Edits to a nanobody against a DUF6968 domain protein

The starting design is a 113-residue nanobody (VHH) modelled against a DUF6968 domain-containing protein from Actinomadura. Its CDR1 lies along the target's strands and neighbouring loops, CDR2 bridges a strand and a helix, and CDR3 rests on that helix. Every structure and every effect on binding described here is computed, with no measurement behind it.

Target sequence: MEVMATRRLTLEQRGGQSEVLVQLAQPQQDEHGDFVCLLEIAGLGEEHRYPSHGVDGIQALQLALKTASAVLDAHARQGATLRWNDETNLGFDS

Starting design: QVQLQESGGGLVQAGGSLRLSCAASGNIRRINVIGWYRQAPGKEREFVAAIIGEDYTLYADSVKGRFTISRDNAKNTVYLQMNSLKPEDTAVYYCASNFGEYWGQGTQVTVSS

Backbone model:
């Protein structure tokens, strides 16, 4: 995976902190003419790996970012405390 | 280029069950997320459940523990199993792809007391 961008989050749990790593690959055109952006989220207790397909790299990237936000929000709603720059706004909204 | 067709709605008594289906066709390679939304009369459409990739599932708090989303990749179909139905679950249920890029036409679910 050719990583284009990375965001590091902290996950606060009973007894400590750990790192959550959100990584986006550079969108690449596939053999069908679609662009694919790979999303990887590590540190949530299991790995999350999702391709997002779009008509161009921007659409693929936008879908990958929406997917990241949805996964992180679901974990937060289940009681995880996730922070970016010491704030609970993780920077994927709006 | 993506078509979504819901089915399985109907009338059921409280405490009963229904299974909704969302069949996807067209350019299915572009579908990474399929979700269910619902809209009751006079209310805004709300999120119910989604499946991301093969098996990552998300649920609204109001349905967690009662509803289960699943997929059958051979049929390009996503299911919503709705158990322990309540009158408050009455709504038109919509299938949507990729957080709302494409929508189905909706299927009515009515839960009577």
């Amino acid at each position: 995976m050719e990583v284009m961008a990375t965001r590091r989050l902290t996950l606060e749990q009973r007894g400590g902190q750990s790192e959550v790593l959100v990584q986006l690959a550079q969108p690449q055109q596939d053999e069908h003419g679609d662009f694919v952006c790979l999303l990887e989220i590590a540190g949530l207790g299991e790995e999350h790996r999702y391709p997002s397909h779009g008509v161009d790299g921007i659409q693929a990237l936008q879908l990958a970012l929406k997917t990241a936000s949805a996964v992180l929000d679901a974990h937060a709603r289940q009681g995880a405390t996730l922070r970016w720059n010491d704030e609970t706004n993780l920077g994927f909204d709006s | 280029q993506v078509q979504l067709q819901e089915s399985g709605g109907g009338l059921v008594q409280a405490g009963g069950s229904l299974r909704l289906s969302c069949a996807a066709s067209g350019n299915i390679r572009r579908i990474n997320v399929i979700g269910w939304y619902r809209q009751a009369p006079g209310k805004e459409r709300e999120f119910v459940a989604a499946i991301i990739g093969e098996d990552y599932t998300l649920y609204a708090d109001s349905v967690k523990g009662r509803f289960t989303i699943s997929r059958d990749n051979a049929k390009n179909t996503v299911y919503l199993q709705m158990n322990s139905l309540k009158p408050e679950d009455t709504a038109v249920y919509y299938c949507a792809s990729n957080f709302g890029e494409y929508w189905g036409q909706g299927t009515q679910v009515t839960v009577s007391s």

Numbering runs sequentially along each chain rather than by an antibody scheme. Each step edits the parent sequence, meaning the best design so far.

After G53V in CDR2, the binder is predicted to hold the target more loosely than the parent sequence does. Glycine only grazes target Y50, whereas valine packs against target P51, and binder R29 gains a salt bridge to target D34. These gains do not explain the result, though a branched side chain may strain a loop that relies on glycine's flexibility.

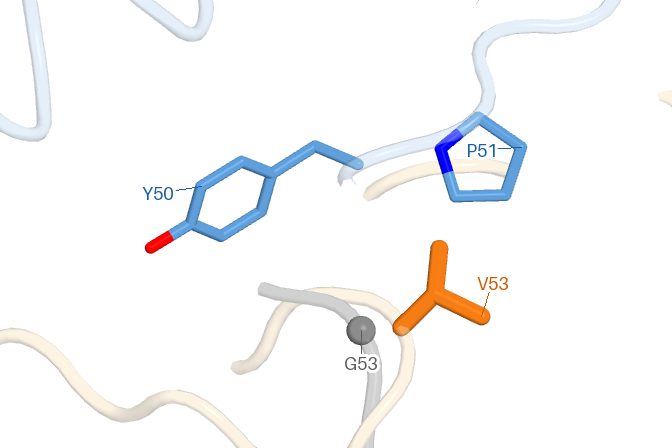
G53V beside target Y50 and P51, with the old side chain in gray, the new one in orange and target residues in blue. The close-ups each come from a single predicted structure, whose polar contacts are dashed; some don't hold up in repeat predictions, and the text doesn't count them.

N98Y in CDR3 leaves the nanobody a far weaker predicted binder. Asparagine sits against L63 on the target helix, while the tyrosine variant has no reliable placement on the target. The ring may be too large for the space, but its contacts cannot be judged.

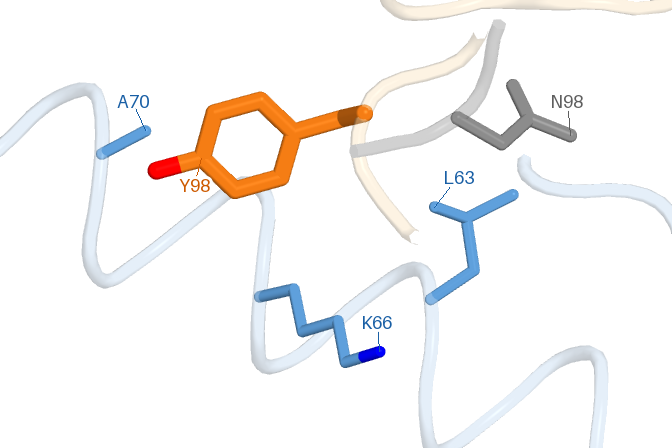
N98Y, with the variant laid onto the earlier design's pose, near target L63, K66 and A70.

Consider Y56N in CDR2, which is expected to worsen binding. Tyrosine lies against target H48, Y50, V71 and H75 and hydrogen-bonds to H75. Asparagine offers only a hydrogen bond to target Y50, and binder R30 also loses its packing against target D34. A small amide apparently cannot replace a ring that spans strand and helix.

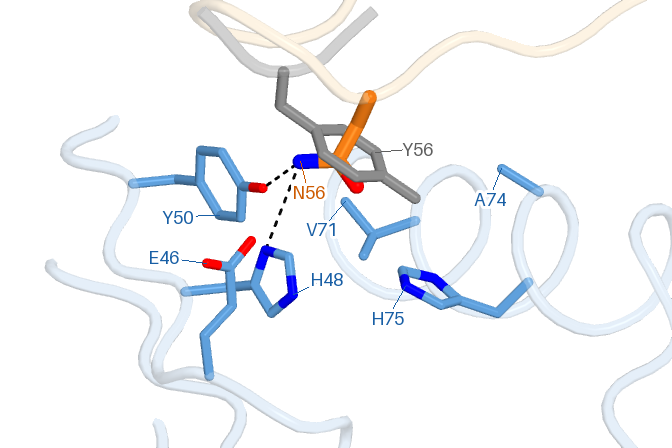
Y56N among target E46, H48, Y50, V71, A74 and H75.

Placed in the parent sequence, L58I in CDR2 shifts predicted binding favorably. Leucine contacts target A74, and isoleucine covers A70 as well, although binder Y56 loses its packing on target Y50. Branching closer to the backbone probably suits the shallow nonpolar patch these alanines form on the helix. L58I is carried forward.

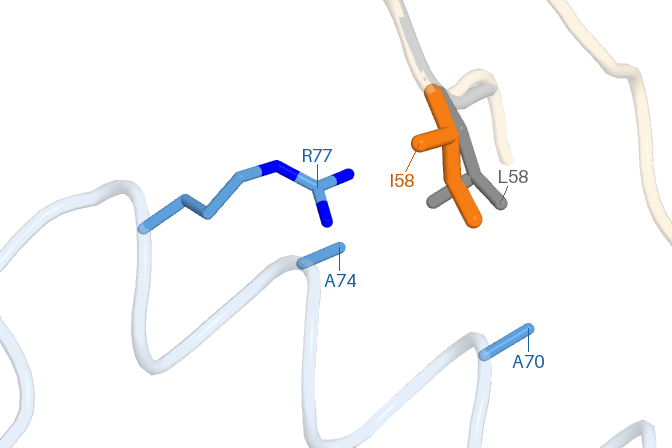
L58I next to target A70, A74 and R77.

The computed affinity with F99M in CDR3 trails that of the parent sequence by a wide margin. Phenylalanine lies along the target helix at K66, T67 and A70, and with methionine the complex has no dependable arrangement. A flexible, unbranched chain may anchor the loop less well, though there are no trustworthy contacts to confirm this.

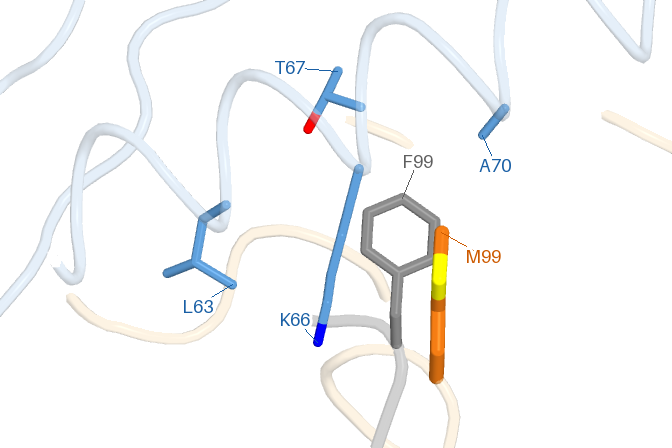
F99M near target L63, K66, T67 and A70.

After I34M in CDR1, the modelled binder grips the target more tightly than the parent sequence does. Neither residue makes lasting contact with the target. Elsewhere, the backbone of binder Y59 gains a hydrogen bond to target R77, while binder R29 loses a salt bridge to target D30. The benefit is presumably indirect, perhaps through packing beneath the loops. I34M joins the parent sequence.

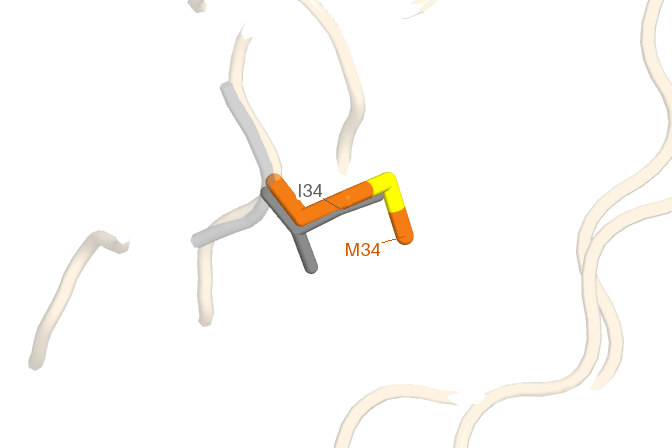
I34M, with no target residue close enough to be drawn.

N98A makes for a much weaker binder in the prediction. Alanine hardly reaches target L63, against which asparagine packs. Binder N32 also loses its packing on L63 and its hydrogen bonds to the backbone and side chain of target H53. This suggests that N98 helps position CDR1 as well as making its own contact.

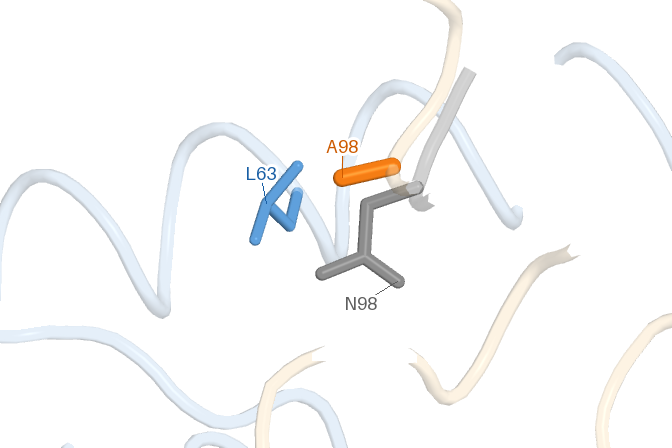
N98A beside target L63.

G53T is expected to worsen binding greatly. Threonine packs against target Y50, which glycine only brushes, so again the contacts do not account for the loss. Threonine and valine both branch next to the backbone, and the loop may tolerate that poorly whether the side chain is polar or not.

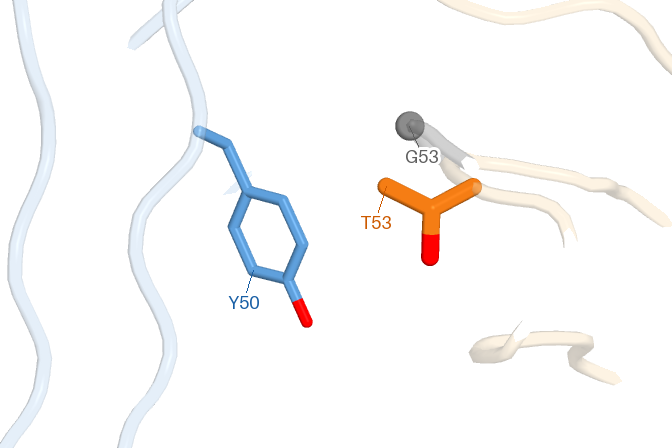
G53T beside target Y50.

In the parent sequence, R30D in CDR1 shifts computed binding sharply for the worse. Arginine packs against target D34 and V55 and forms a salt bridge with D34. Aspartate instead puts a negative charge beside that acid, and the bond from binder Y59 to target R77 disappears. Trading attraction for repulsion is a likely contributor.

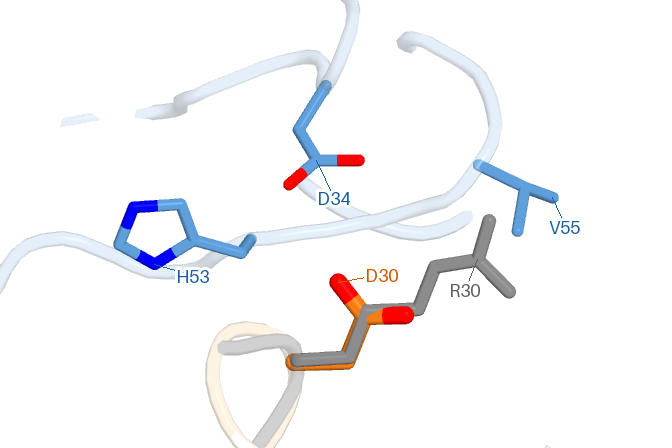
R30D near target D34, H53 and V55.

The affinity predicted for R30N falls far short of the parent sequence's. Asparagine settles against target H53 and G54, giving up arginine's contacts with D34 and V55. Hydrogen bonds from binder N32 to the target P51 backbone and from binder Y59 to target R77 are also lost. Since a neutral residue suffers too, arginine's reach and positive charge appear to matter beyond simply avoiding repulsion.

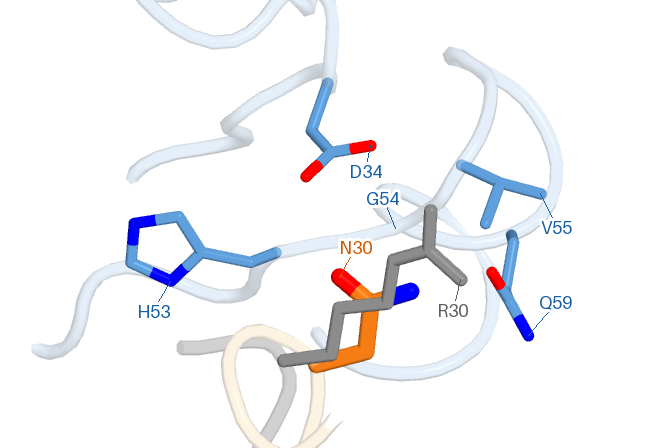
R30N among target D34, H53, G54, V55 and Q59.

After E101T in CDR3, the binder is predicted to hold on about as tightly as the parent sequence does. Glutamate skims target Q59 and L63, and threonine skims only Q59. The charge seems to add little at this edge of the interface. The edit is not kept.

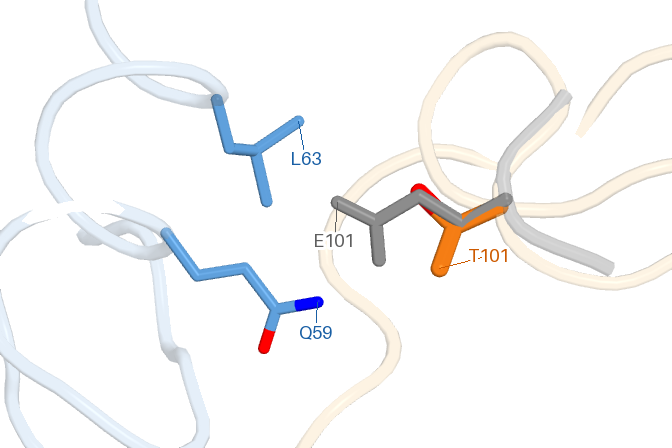
E101T near target Q59 and L63.

F99L leaves the design a roughly equal binder by computation. Phenylalanine in the current parent sequence covers target L63, K66, T67 and A70, while leucine packs only against K66. The contacts do not explain why so little is lost. A ring appears dispensable here, but the methionine result suggests that shape matters as well as hydrophobicity. F99 stays.

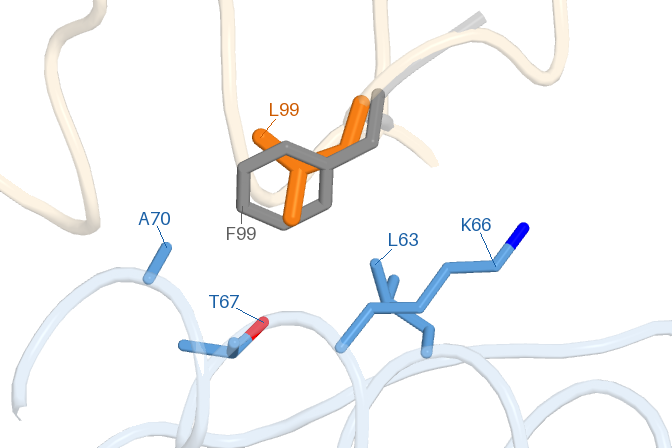
F99L near target L63, K66, T67 and A70.

Consider N32D in CDR1, which is predicted to improve binding. Aspartate keeps asparagine's packing on target S52 and L63 and its hydrogen bonds to the backbone and side chain of target H53. It gives up the bond to the target P51 backbone and adds packing against H53. A carboxylate of nearly the same shape may be a better acceptor for the histidine's donors. N32D is carried forward.

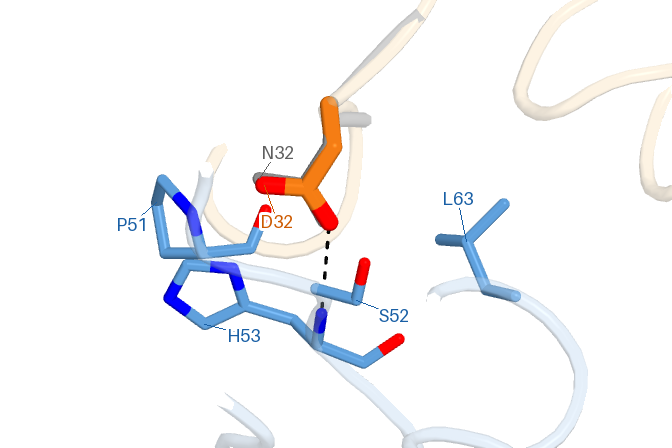
N32D among target P51, S52, H53 and L63.

Introduced into the parent sequence, I52T in CDR2 shifts modelled binding very unfavorably. Isoleucine packs between target Y50 and T67, whereas threonine holds no steady contact and the binder moves. Binder E54 picks up target P51 and H53, and the backbone of binder R30 bonds to target Q59. However, R30 loses its packing and salt bridge with target D34, and binder R29 comes off target H32. Isoleucine's nonpolar bulk probably helps seat the whole nanobody.

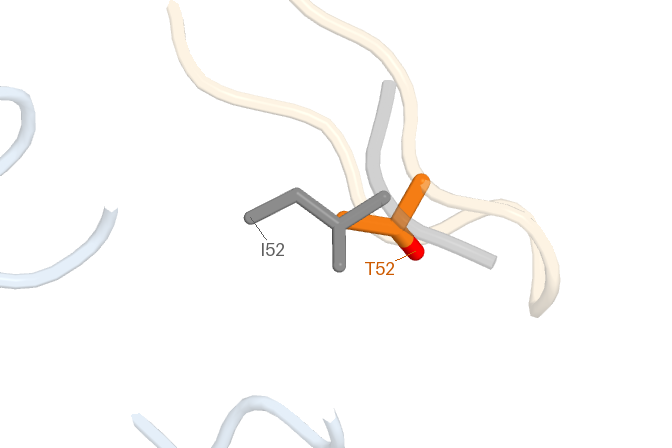
I52T, with the old binder laid onto the new pose and no target residue close enough to be drawn.

The expected affinity with N27D in CDR1 about equals that of the parent sequence. Asparagine makes only glancing contact with target D34, and aspartate has no persistent partner. This position seems too peripheral for the added charge to matter, and N27 is retained.

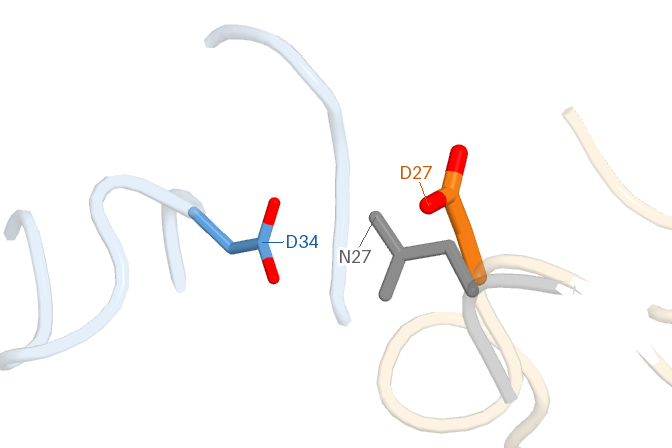
N27D near target D34.

After V33Y in CDR1, the predicted hold on the target is far looser than the parent sequence's. Valine just grazes target T67, and tyrosine finds no stable contact. Binder D32 and F99 both lose target L63, while binder E101 moves against it and hydrogen-bonds to target Q59. The bulky ring may displace the surrounding loops.

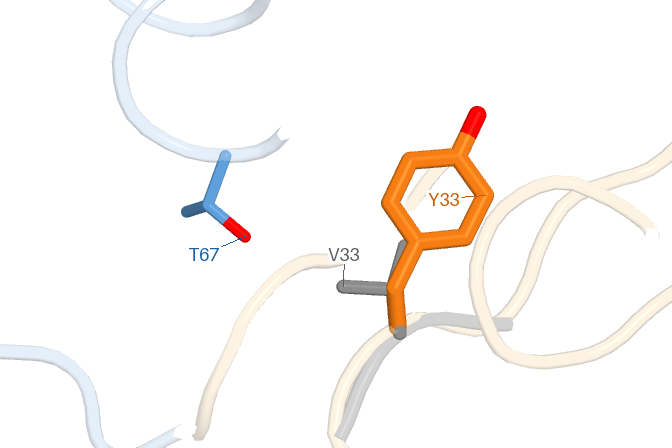
V33Y near target T67.

R29N in CDR1 leaves predicted binding about as strong as before. Both residues pack on target H32. Arginine's backbone hydrogen bond to target H53 gives way to bonds between asparagine and target D30 and D34. The exchange appears to balance out, so a positive charge seems optional here. R29 stays.

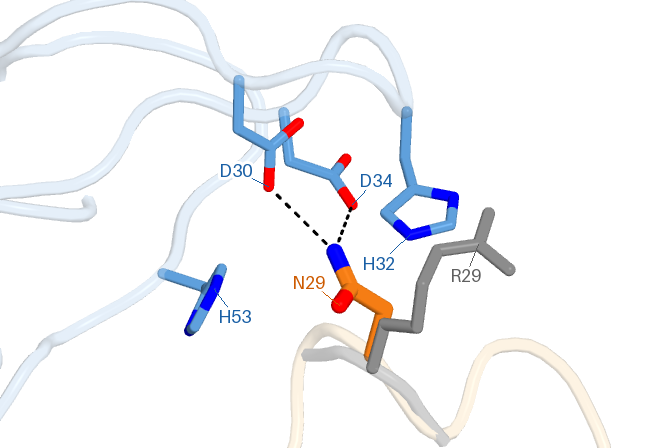
R29N among target D30, H32, D34 and H53.

N98L is expected to weaken binding severely. Leucine gives up asparagine's packing on target L63 and scarcely meets target A70. Binder Y56 regains target Y50, but binder R30, D32 and I58 lose packing on target D34, L63 and A70, respectively. With tyrosine, alanine and leucine all faring badly, asparagine's particular size and polar amide may be what keeps the loops aligned.

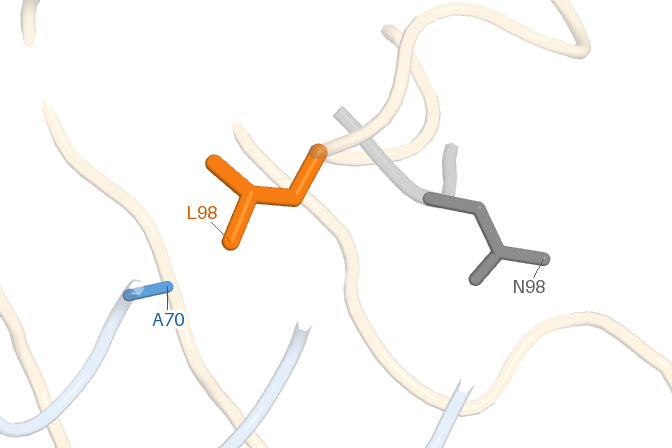
N98L near target A70, with the old binder laid onto the new pose.

The best design overall carries N32D/I34M/L58I and is predicted to bind far better than the starting design. Its interface is modelled with confidence and includes a salt bridge from binder framework residue D61 to target R77.

Final design: QVQLQESGGGLVQAGGSLRLSCAASGNIRRIDVMGWYRQAPGKEREFVAAIIGEDYTIYADSVKGRFTISRDNAKNTVYLQMNSLKPEDTAVYYCASNFGEYWGQGTQVTVSS

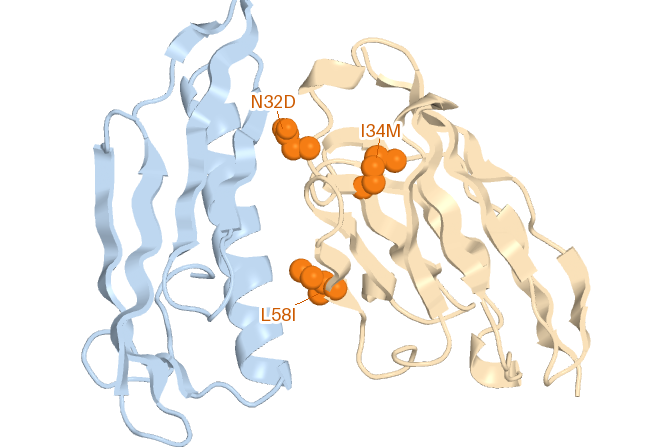
The whole final complex, with the target in pale blue, the binder in pale orange and side chains that differ from the start as orange spheres.

On the target's strands, the predictions favor well-placed polar partners: arginine at binder position 30 to pair with target D34, and aspartate at binder position 32 to hydrogen-bond with target H53. Along the helix and the adjoining strand they favor mostly nonpolar cover. That means binder I52 between target Y50 and T67, the binder Y56 ring reaching target V71 and H75, and binder I58 over target A70 and A74. In CDR3, they favor asparagine at 98 against target L63, and phenylalanine or leucine at 99 against target K66.

Behind these contacts, the predictions favor methionine at binder position 34, valine at 33 and glycine at 53, while 27, 29 and 101 tolerate the edits tried. They disfavor short acidic or neutral replacements at binder position 30, smaller polar residues at 52 or 56, branched side chains at 53, a bulky ring at 33, methionine at 99, and every replacement tried at 98.